# Antibody edits against the ribonuclease P protein component

The binder covered an arginine-rich surface of strands, loops and neighbouring helices on the ribonuclease P protein component from Actinomycetota. It was an antibody Fv, numbered here sequentially along each chain. All structures and outcomes were computed, not measured by experiment.

Target: MVFSHGKRCRVGGITVLWAPGHPDEVRVGLVASRRVGKAVVRNRVKRRLRAALMEIDPASGRDYVIVAGRQVAEAPFLTVVGWLRATLGQR

Starting design and first lead: VH: EVQLVQSGGGLVKPGGSLRLSCAASGITLSNSSMSWVRQAPGKGLEWVSVIVDESNIHYADSVKGRFTISRDNSKNTLYLQMNSLRAEDTAVYYCAREDIEDAGDRALDYWGQGTLVTVSS VL: DIQMTQSPSSLSASVGDRVTITCRASQSISSFLNWYQQKPGKAPKLLIYAAKYLESGVPSRFSGSGSETEFTLTISSLHPDDFATYYCQQTYNPYGVTFGQGTKVEIK

Co-folded model of the target and the binder:
Amino acid sequence: MVFSHGKRCRVGGITVLWAPGHPDEVRVGLVASRRVGKAVVRNRVKRRLRAALMEIDPASGRDYVIVAGRQVAEAPFLTVVGWLRATLGQR
Amino acid sequence: EVQLVQSGGGLVKPGGSLRLSCAASGITLSNSSMSWVRQAPGKGLEWVSVIVDESNIHYADSVKGRFTISRDNSKNTLYLQMNSLRAEDTAVYYCAREDIEDAGDRALDYWGQGTLVTVSS
Amino acid sequence: DIQMTQSPSSLSASVGDRVTITCRASQSISSFLNWYQQKPGKAPKLLIYAAKYLESGVPSRFSGSGSETEFTLTISSLHPDDFATYYCQQTYNPYGVTFGQGTKVEIK
Repeated sequence: MVFSHGKRCRVGGITVLWAPGHPDEVRVGLVASRRVGKAVVRNRVKRRLRAALMEIDPASGRDYVIVAGRQVAEAPFLTVVGWLRATLGQR
Repeated sequence: EVQLVQSGGGLVKPGGSLRLSCAASGITLSNSSMSWVRQAPGKGLEWVSVIVDESNIHYADSVKGRFTISRDNSKNTLYLQMNSLRAEDTAVYYCAREDIEDAGDRALDYWGQGTLVTVSS
Repeated sequence: DIQMTQSPSSLSASVGDRVTITCRASQSISSFLNWYQQKPGKAPKLLIYAAKYLESGVPSRFSGSGSETEFTLTISSLHPDDFATYYCQQTYNPYGVTFGQGTKVEIK
């Protein structure tokens, strides 16, 4: 559902896809693919995304998939928060 | 494994139209961002258009209003409709793919073989 | 628009030489830069993504470095297969036109 018909928004090292979900919930999937790097780098990227998500209150009733590039591992934390805020604040 | 097979080029007079096709195998286009990139004879690469999804399409200023990118997910095929062609549109046109799962890098990891479009009187 | 300027426009080198190609961005692009190799009559091939990471199957003699506005592609010891044209591409603007003009590497 989310990958095939979800809306997509790209800011910085992040692409966010979203579709309608359960009305009283926000569900977030994190993707750091093979190109991002080895498992250590992929886990670092996901940890940074989880920490940055704590700064943000995404719209309820949506399923999100957050696709992260290698740049998320290296960017300043507040930059990652800014990218998430810009993508998750959309539509 | 992954192949992007292009067709539809040729010789056309100024003001004419062509539709380029890019048929994909080994990937699903709905899981990709697709671009057209062109190269005039003896010149460098110029990004022409990208389709990220059906509501997120962008064009270079030089082709905006004349070219339309589209895809048919049931045929796994990308198109470029080129109208009001000009001599400066003469180039080899490549389709190229960015995997959505690698979208943060926005690298074009697979390219078609290229299709020559010649716009000449 | 973010303009990418490569230097040199062309160079001549011998097999075994160290080759350095630079790419300068008109504004900071962080590490959002890719490098491609193109041989005559063929489509470009991705070499380097995110400024410094090798695409799968690319020989380790290729390396990338730089960030912000200055980027370098290095071939540590030139092979006959490396005579080609090289392009940088910025991806900071996901919707913008952004290749460098190319650098042709020719045999001396």

## The heavy chain around target R8, R10 and R35

Step 1 was heavy-chain D109S, and its predicted effect was much weaker binding. The aspartate, in CDR-H3, had formed a salt bridge with target R35. The serine variant could not be placed reliably, so lost charge attraction was only a possible cause.

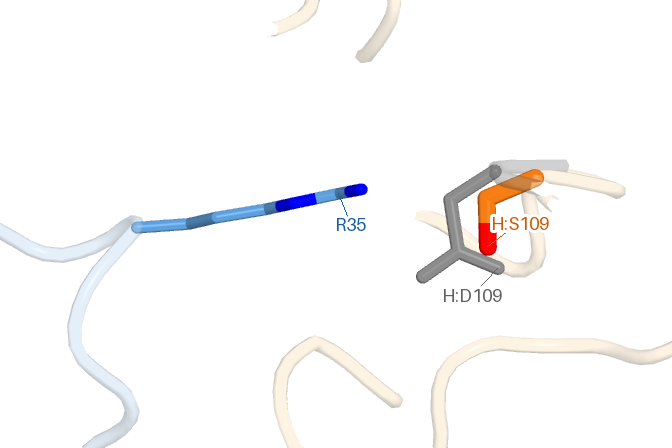
Heavy-chain D109S beside target R35, with the old side chain gray, the new one orange and the target blue. Here and below, any dashes link polar atoms that lie close in one sampled model; the text follows the consensus of the predictions, so the two can differ.

After step 2, heavy-chain S33F with R106Y, the binder showed a predicted gain in affinity over the current lead. In CDR-H1, the serine had only grazed target R10, whereas phenylalanine lay against target R8, R10 and T15. In CDR-H3, tyrosine kept the arginine's hydrogen bond to the target G12 backbone while removing a positive charge beside target R10. Aromatic rings pack well against arginine, so either edit could have helped. Both were carried forward, although heavy-chain D102 lost its salt bridge to target R35.

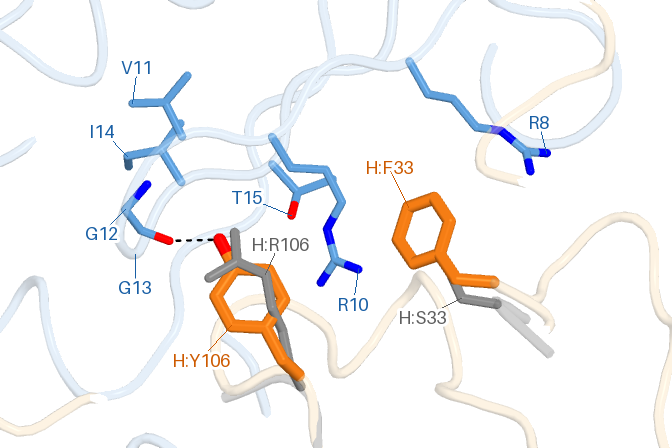
Heavy-chain S33F and R106Y with target R8, R10, G12 and T15.

For step 3, heavy-chain E98I, the computed call was far worse. This CDR-H3 glutamate had paired with target R10, which isoleucine could not do. No dependable pose emerged, but the result suggested that the arginine needed a countercharge.

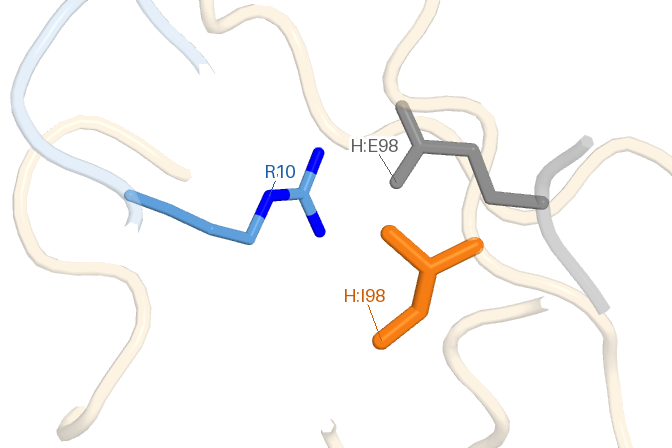
Heavy-chain E98I near target R10, laid onto the earlier design's pose.

With heavy-chain A107I in step 4, the modelled association seemed to improve. Alanine had scarcely reached target R35, while isoleucine packed against it, plausibly covering the arginine's hydrocarbon stem. The salt bridge to that arginine returned at heavy-chain D102 and disappeared at heavy-chain D109, so the latter pairing was dispensable here. The edit joined the current lead.

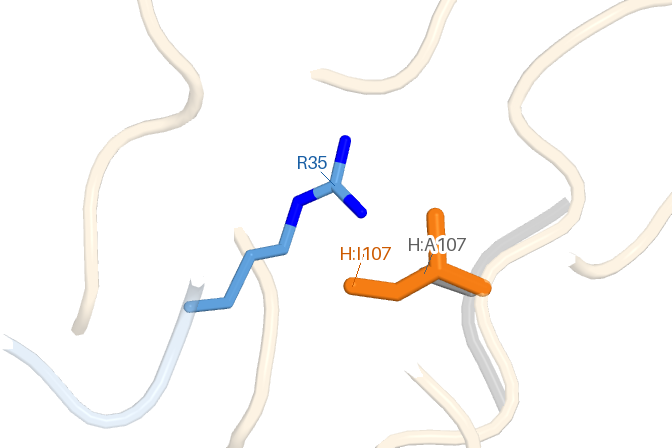
Heavy-chain A107I beside target R35.

## The target's strands and the R70 edge

The expected effect of step 5, heavy-chain A103M, was much weaker binding. Methionine kept the alanine's contact with target T15 and added backbone hydrogen bonds to target R10 and T15. Elsewhere, however, heavy-chain contacts with target R8, L17 and R34 were lost. The longer side chain may have displaced CDR-H3.

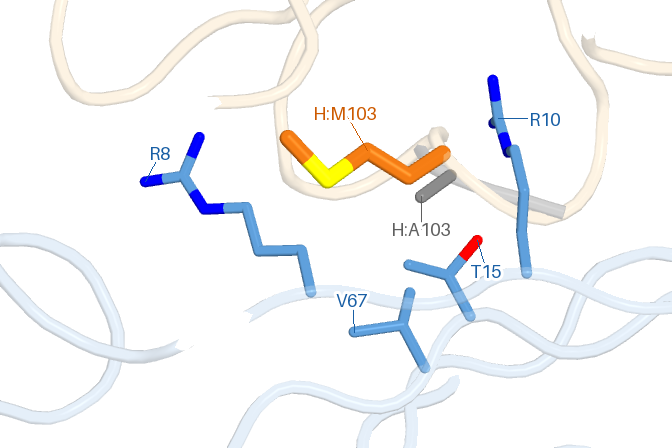
Heavy-chain A103M among target R8, R10, T15 and V67.

After step 6, heavy-chain D53V with D109Q, predicted affinity fell far below that of the current lead. Heavy-chain D53, in CDR-H2, had hydrogen-bonded to the target R8 backbone, something a valine side chain could not do. Heavy-chain D109 had only brushed target R35. The variant's placement was uncertain, and the costs of removing the two acids could not be separated.

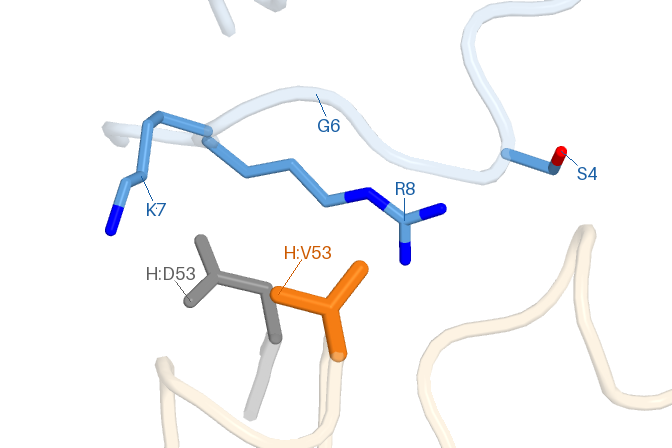
Heavy-chain D53V near target K7 and R8, laid onto the earlier design's pose.

Step 7 combined heavy-chain D105Y with light-chain K52H, and the computed call was far worse. Tyrosine retained the aspartate's contacts with target G69 and R70 and also reached target R35. Histidine gave up the lysine's marginal contact with target E74. Hydrogen bonds from heavy-chain D102 to target S33 and R34 vanished, as did one from light-chain S31 to target Q71, perhaps reflecting crowding by the tyrosine.

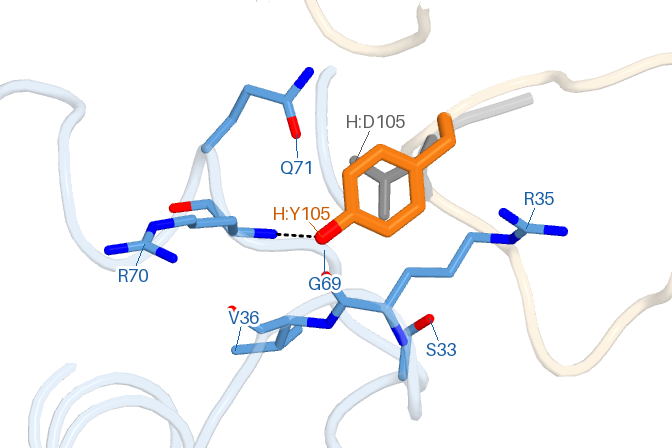
Heavy-chain D105Y with target R35, G69 and R70.

With heavy-chain F33Q and light-chain A50Q in step 8, the modelled association deteriorated sharply. The phenylalanine had covered target R8, R10 and T15, and the CDR-L2 alanine had rested against target R70. Polar glutamines may have suited these packing sites poorly, though no trustworthy structure was available to show it.

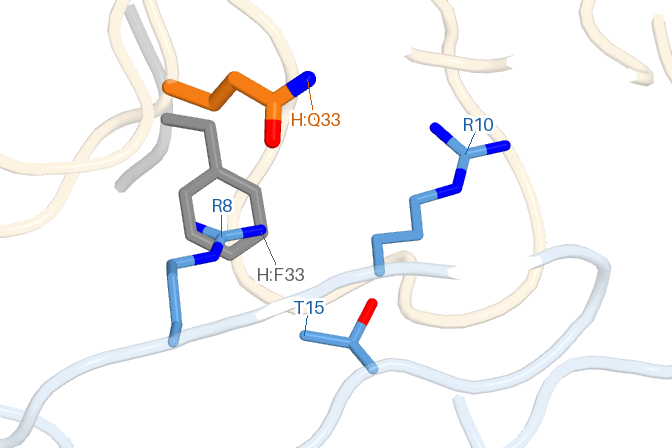
Heavy-chain F33Q with target R8, R10 and T15.

Step 9, heavy-chain V52Y with A103N, was predicted to weaken binding greatly. The valine had packed against target R8 and bonded to it through its own backbone, while the alanine had touched target T15. Both replacements were larger and may not have fitted, but the modelling gave no clear binding arrangement.

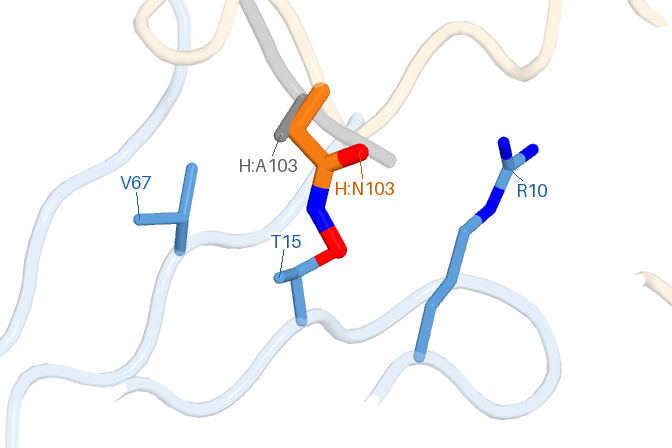
Heavy-chain A103N with target R10, T15 and V67.

## The aromatic contacts from target R8 to G13

After step 10, heavy-chain Y106H with light-chain F32Q, the binder showed a large predicted loss in affinity. The tyrosine had lain over target R10 and G12, and the CDR-L1 phenylalanine over target G12, G13, Q71 and W83. Glycines leave backbone exposed for broad rings to cover, which the more polar replacements probably did less well. Their actual contacts remained unresolved.

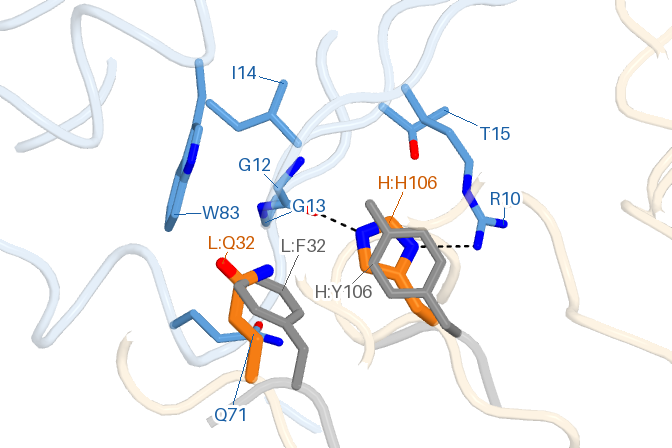
Heavy-chain Y106H and light-chain F32Q with target R10, G12, G13, Q71 and W83.

For step 11, heavy-chain N31V with F33N, the computed call was worse. Valine reached target F3 and S4 from a position that had made no stable contact. The new asparagine traded the ring's packing across target R8, R10 and T15 for a hydrogen bond to R8. Together with step 8, this suggested that the ring mattered, although neither step isolated it.

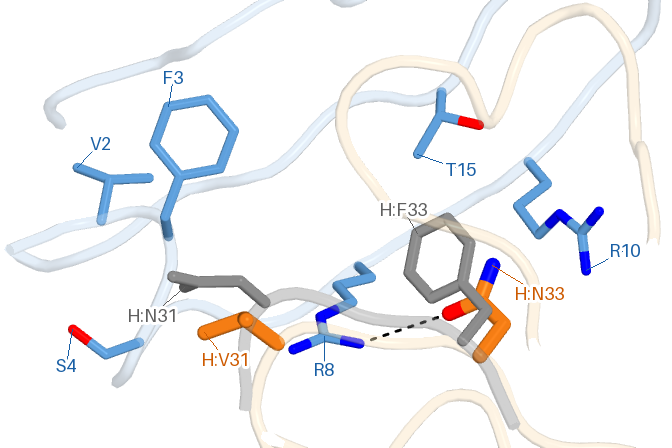
Heavy-chain N31V and F33N with target F3, S4, R8, R10 and T15.

With heavy-chain Y106F and I107L in step 12, the modelled association seemed to deteriorate. Phenylalanine still met target R10 but, lacking the hydroxyl, lost the hydrogen bond to target G12, along with the packing there. Leucine touched target R35 as isoleucine had. The missing hydroxyl was a plausible cause, though the altered branching could also have contributed.

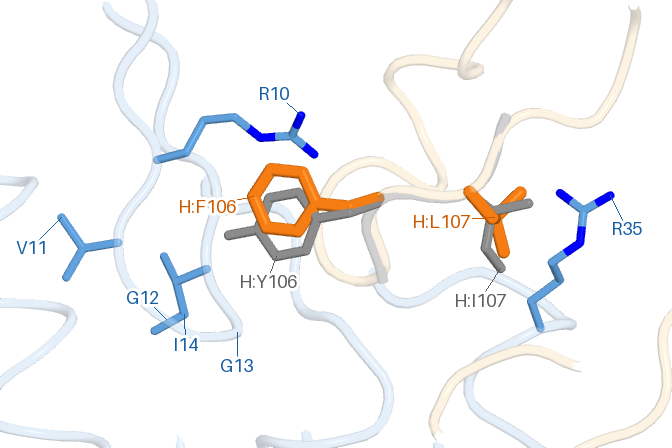
Heavy-chain Y106F and I107L with target R10, G12 and R35.

## CDR-L2 and the CDR-H3 tip around target Q71

The expected effect of step 13, heavy-chain D105T with light-chain A50L, was stronger binding. Threonine gave up the aspartate's contacts with target G69 and R70 and only skimmed target R35. Leucine packed against target Q71, whereas alanine had met target R70. Heavy-chain A103 gained packing against target I14 and A68, so a better-seated loop may have outweighed some lost CDR-H2 contacts with target R8. Both edits entered the current lead.

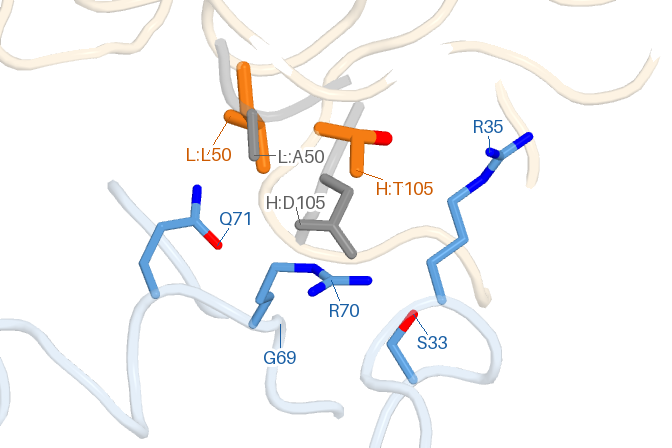
Heavy-chain D105T and light-chain A50L with target R35, G69, R70 and Q71.

After step 14, light-chain Y53R, predicted affinity dropped far below the current lead's. The tyrosine had leaned on target R70. Facing that arginine with another probably caused repulsion, although the variant found no convincing placement.

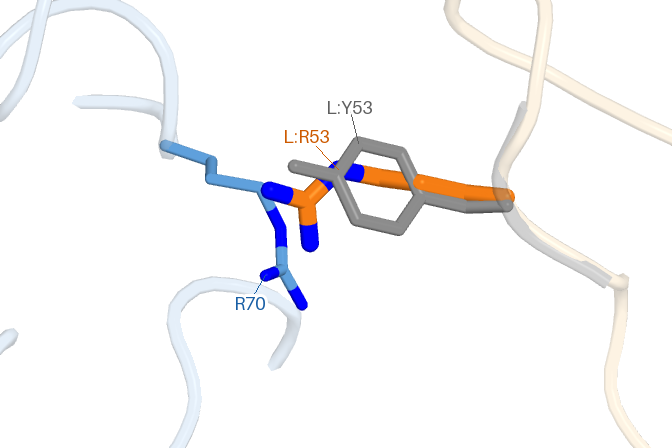
Light-chain Y53R near target R70, laid onto the earlier design's pose.

Step 15 paired light-chain L50A with Y53H, and the computed call was far worse. Reverting to alanine removed the leucine's packing against target Q71, while histidine still contacted target R70 with a smaller ring. Hydrogen bonds to target K7 and R10 were also lost elsewhere. Thinner coverage of the helix might have been responsible, through either edit.

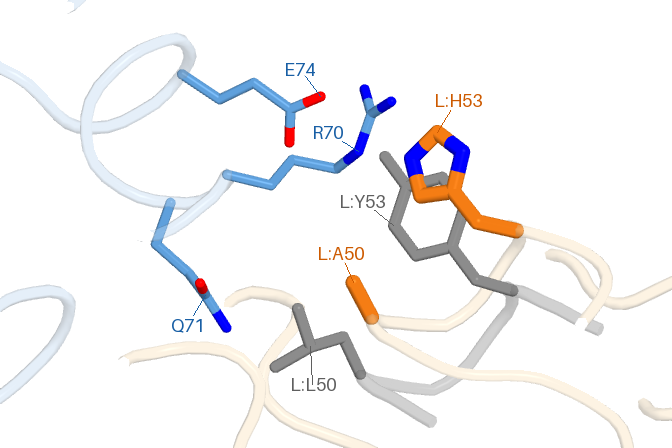
Light-chain L50A and Y53H with target R70, Q71 and E74.

With heavy-chain G104T in step 16, the modelled association deteriorated greatly. Threonine kept the glycine's backbone hydrogen bond to target Q71 and added packing against target G13, V67, A68 and G69. Its neighbour, heavy-chain A103, lost contact with target I14, V67 and A68, suggesting that the new side chain had pushed it out.

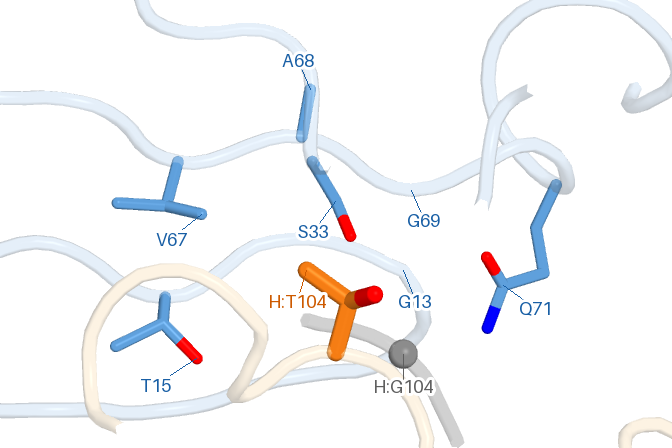
Heavy-chain G104T with target G13, V67, A68, G69 and Q71.

## The whole interface

The best design came from step 13 and carried heavy-chain S33F, D105T, R106Y and A107I with light-chain A50L. It was predicted to bind far better than the start, with moderate confidence in its modelled interface.

Final design: VH: EVQLVQSGGGLVKPGGSLRLSCAASGITLSNSFMSWVRQAPGKGLEWVSVIVDESNIHYADSVKGRFTISRDNSKNTLYLQMNSLRAEDTAVYYCAREDIEDAGTYILDYWGQGTLVTVSS VL: DIQMTQSPSSLSASVGDRVTITCRASQSISSFLNWYQQKPGKAPKLLIYLAKYLESGVPSRFSGSGSETEFTLTISSLHPDDFATYYCQQTYNPYGVTFGQGTKVEIK

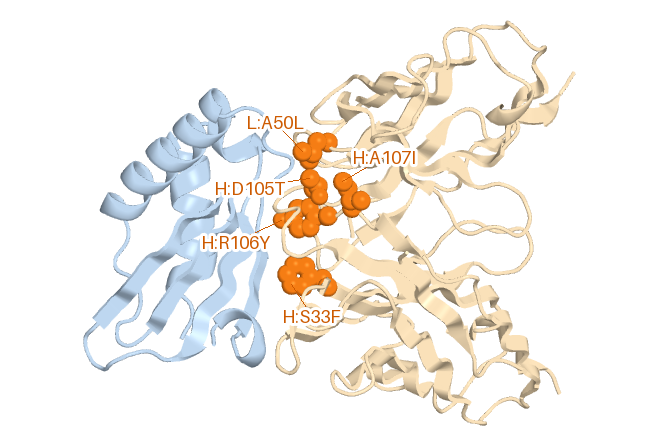
The final complex, with the target pale blue, the binder pale orange and side chains that differ from the start as orange spheres.

The predictions favored meeting this target's arginines with both packing and negative charge. Aromatic heavy-chain F33 and Y106 covered target R8 and R10, with the tyrosine also bonding to the target G12 backbone. Aliphatic heavy-chain I107 lay against target R35. Heavy-chain E98 paired with target R10, and heavy-chain D99, E101 and D102, never edited, supplied acids around target R34 and R35. Heavy-chain D53 held the target R8 backbone. Aromatic light-chain F32 and Y53 and aliphatic light-chain L50 covered the patch formed by target G12, R70 and Q71.

The predictions also favored a small CDR-H3 tip at heavy-chain A103 and G104, where added bulk fared badly even when it made new contacts. They disfavored positive charge opposite target R70, loss of the acids at heavy-chain E98 and D109, and designs that exchanged the interface rings for smaller polar side chains.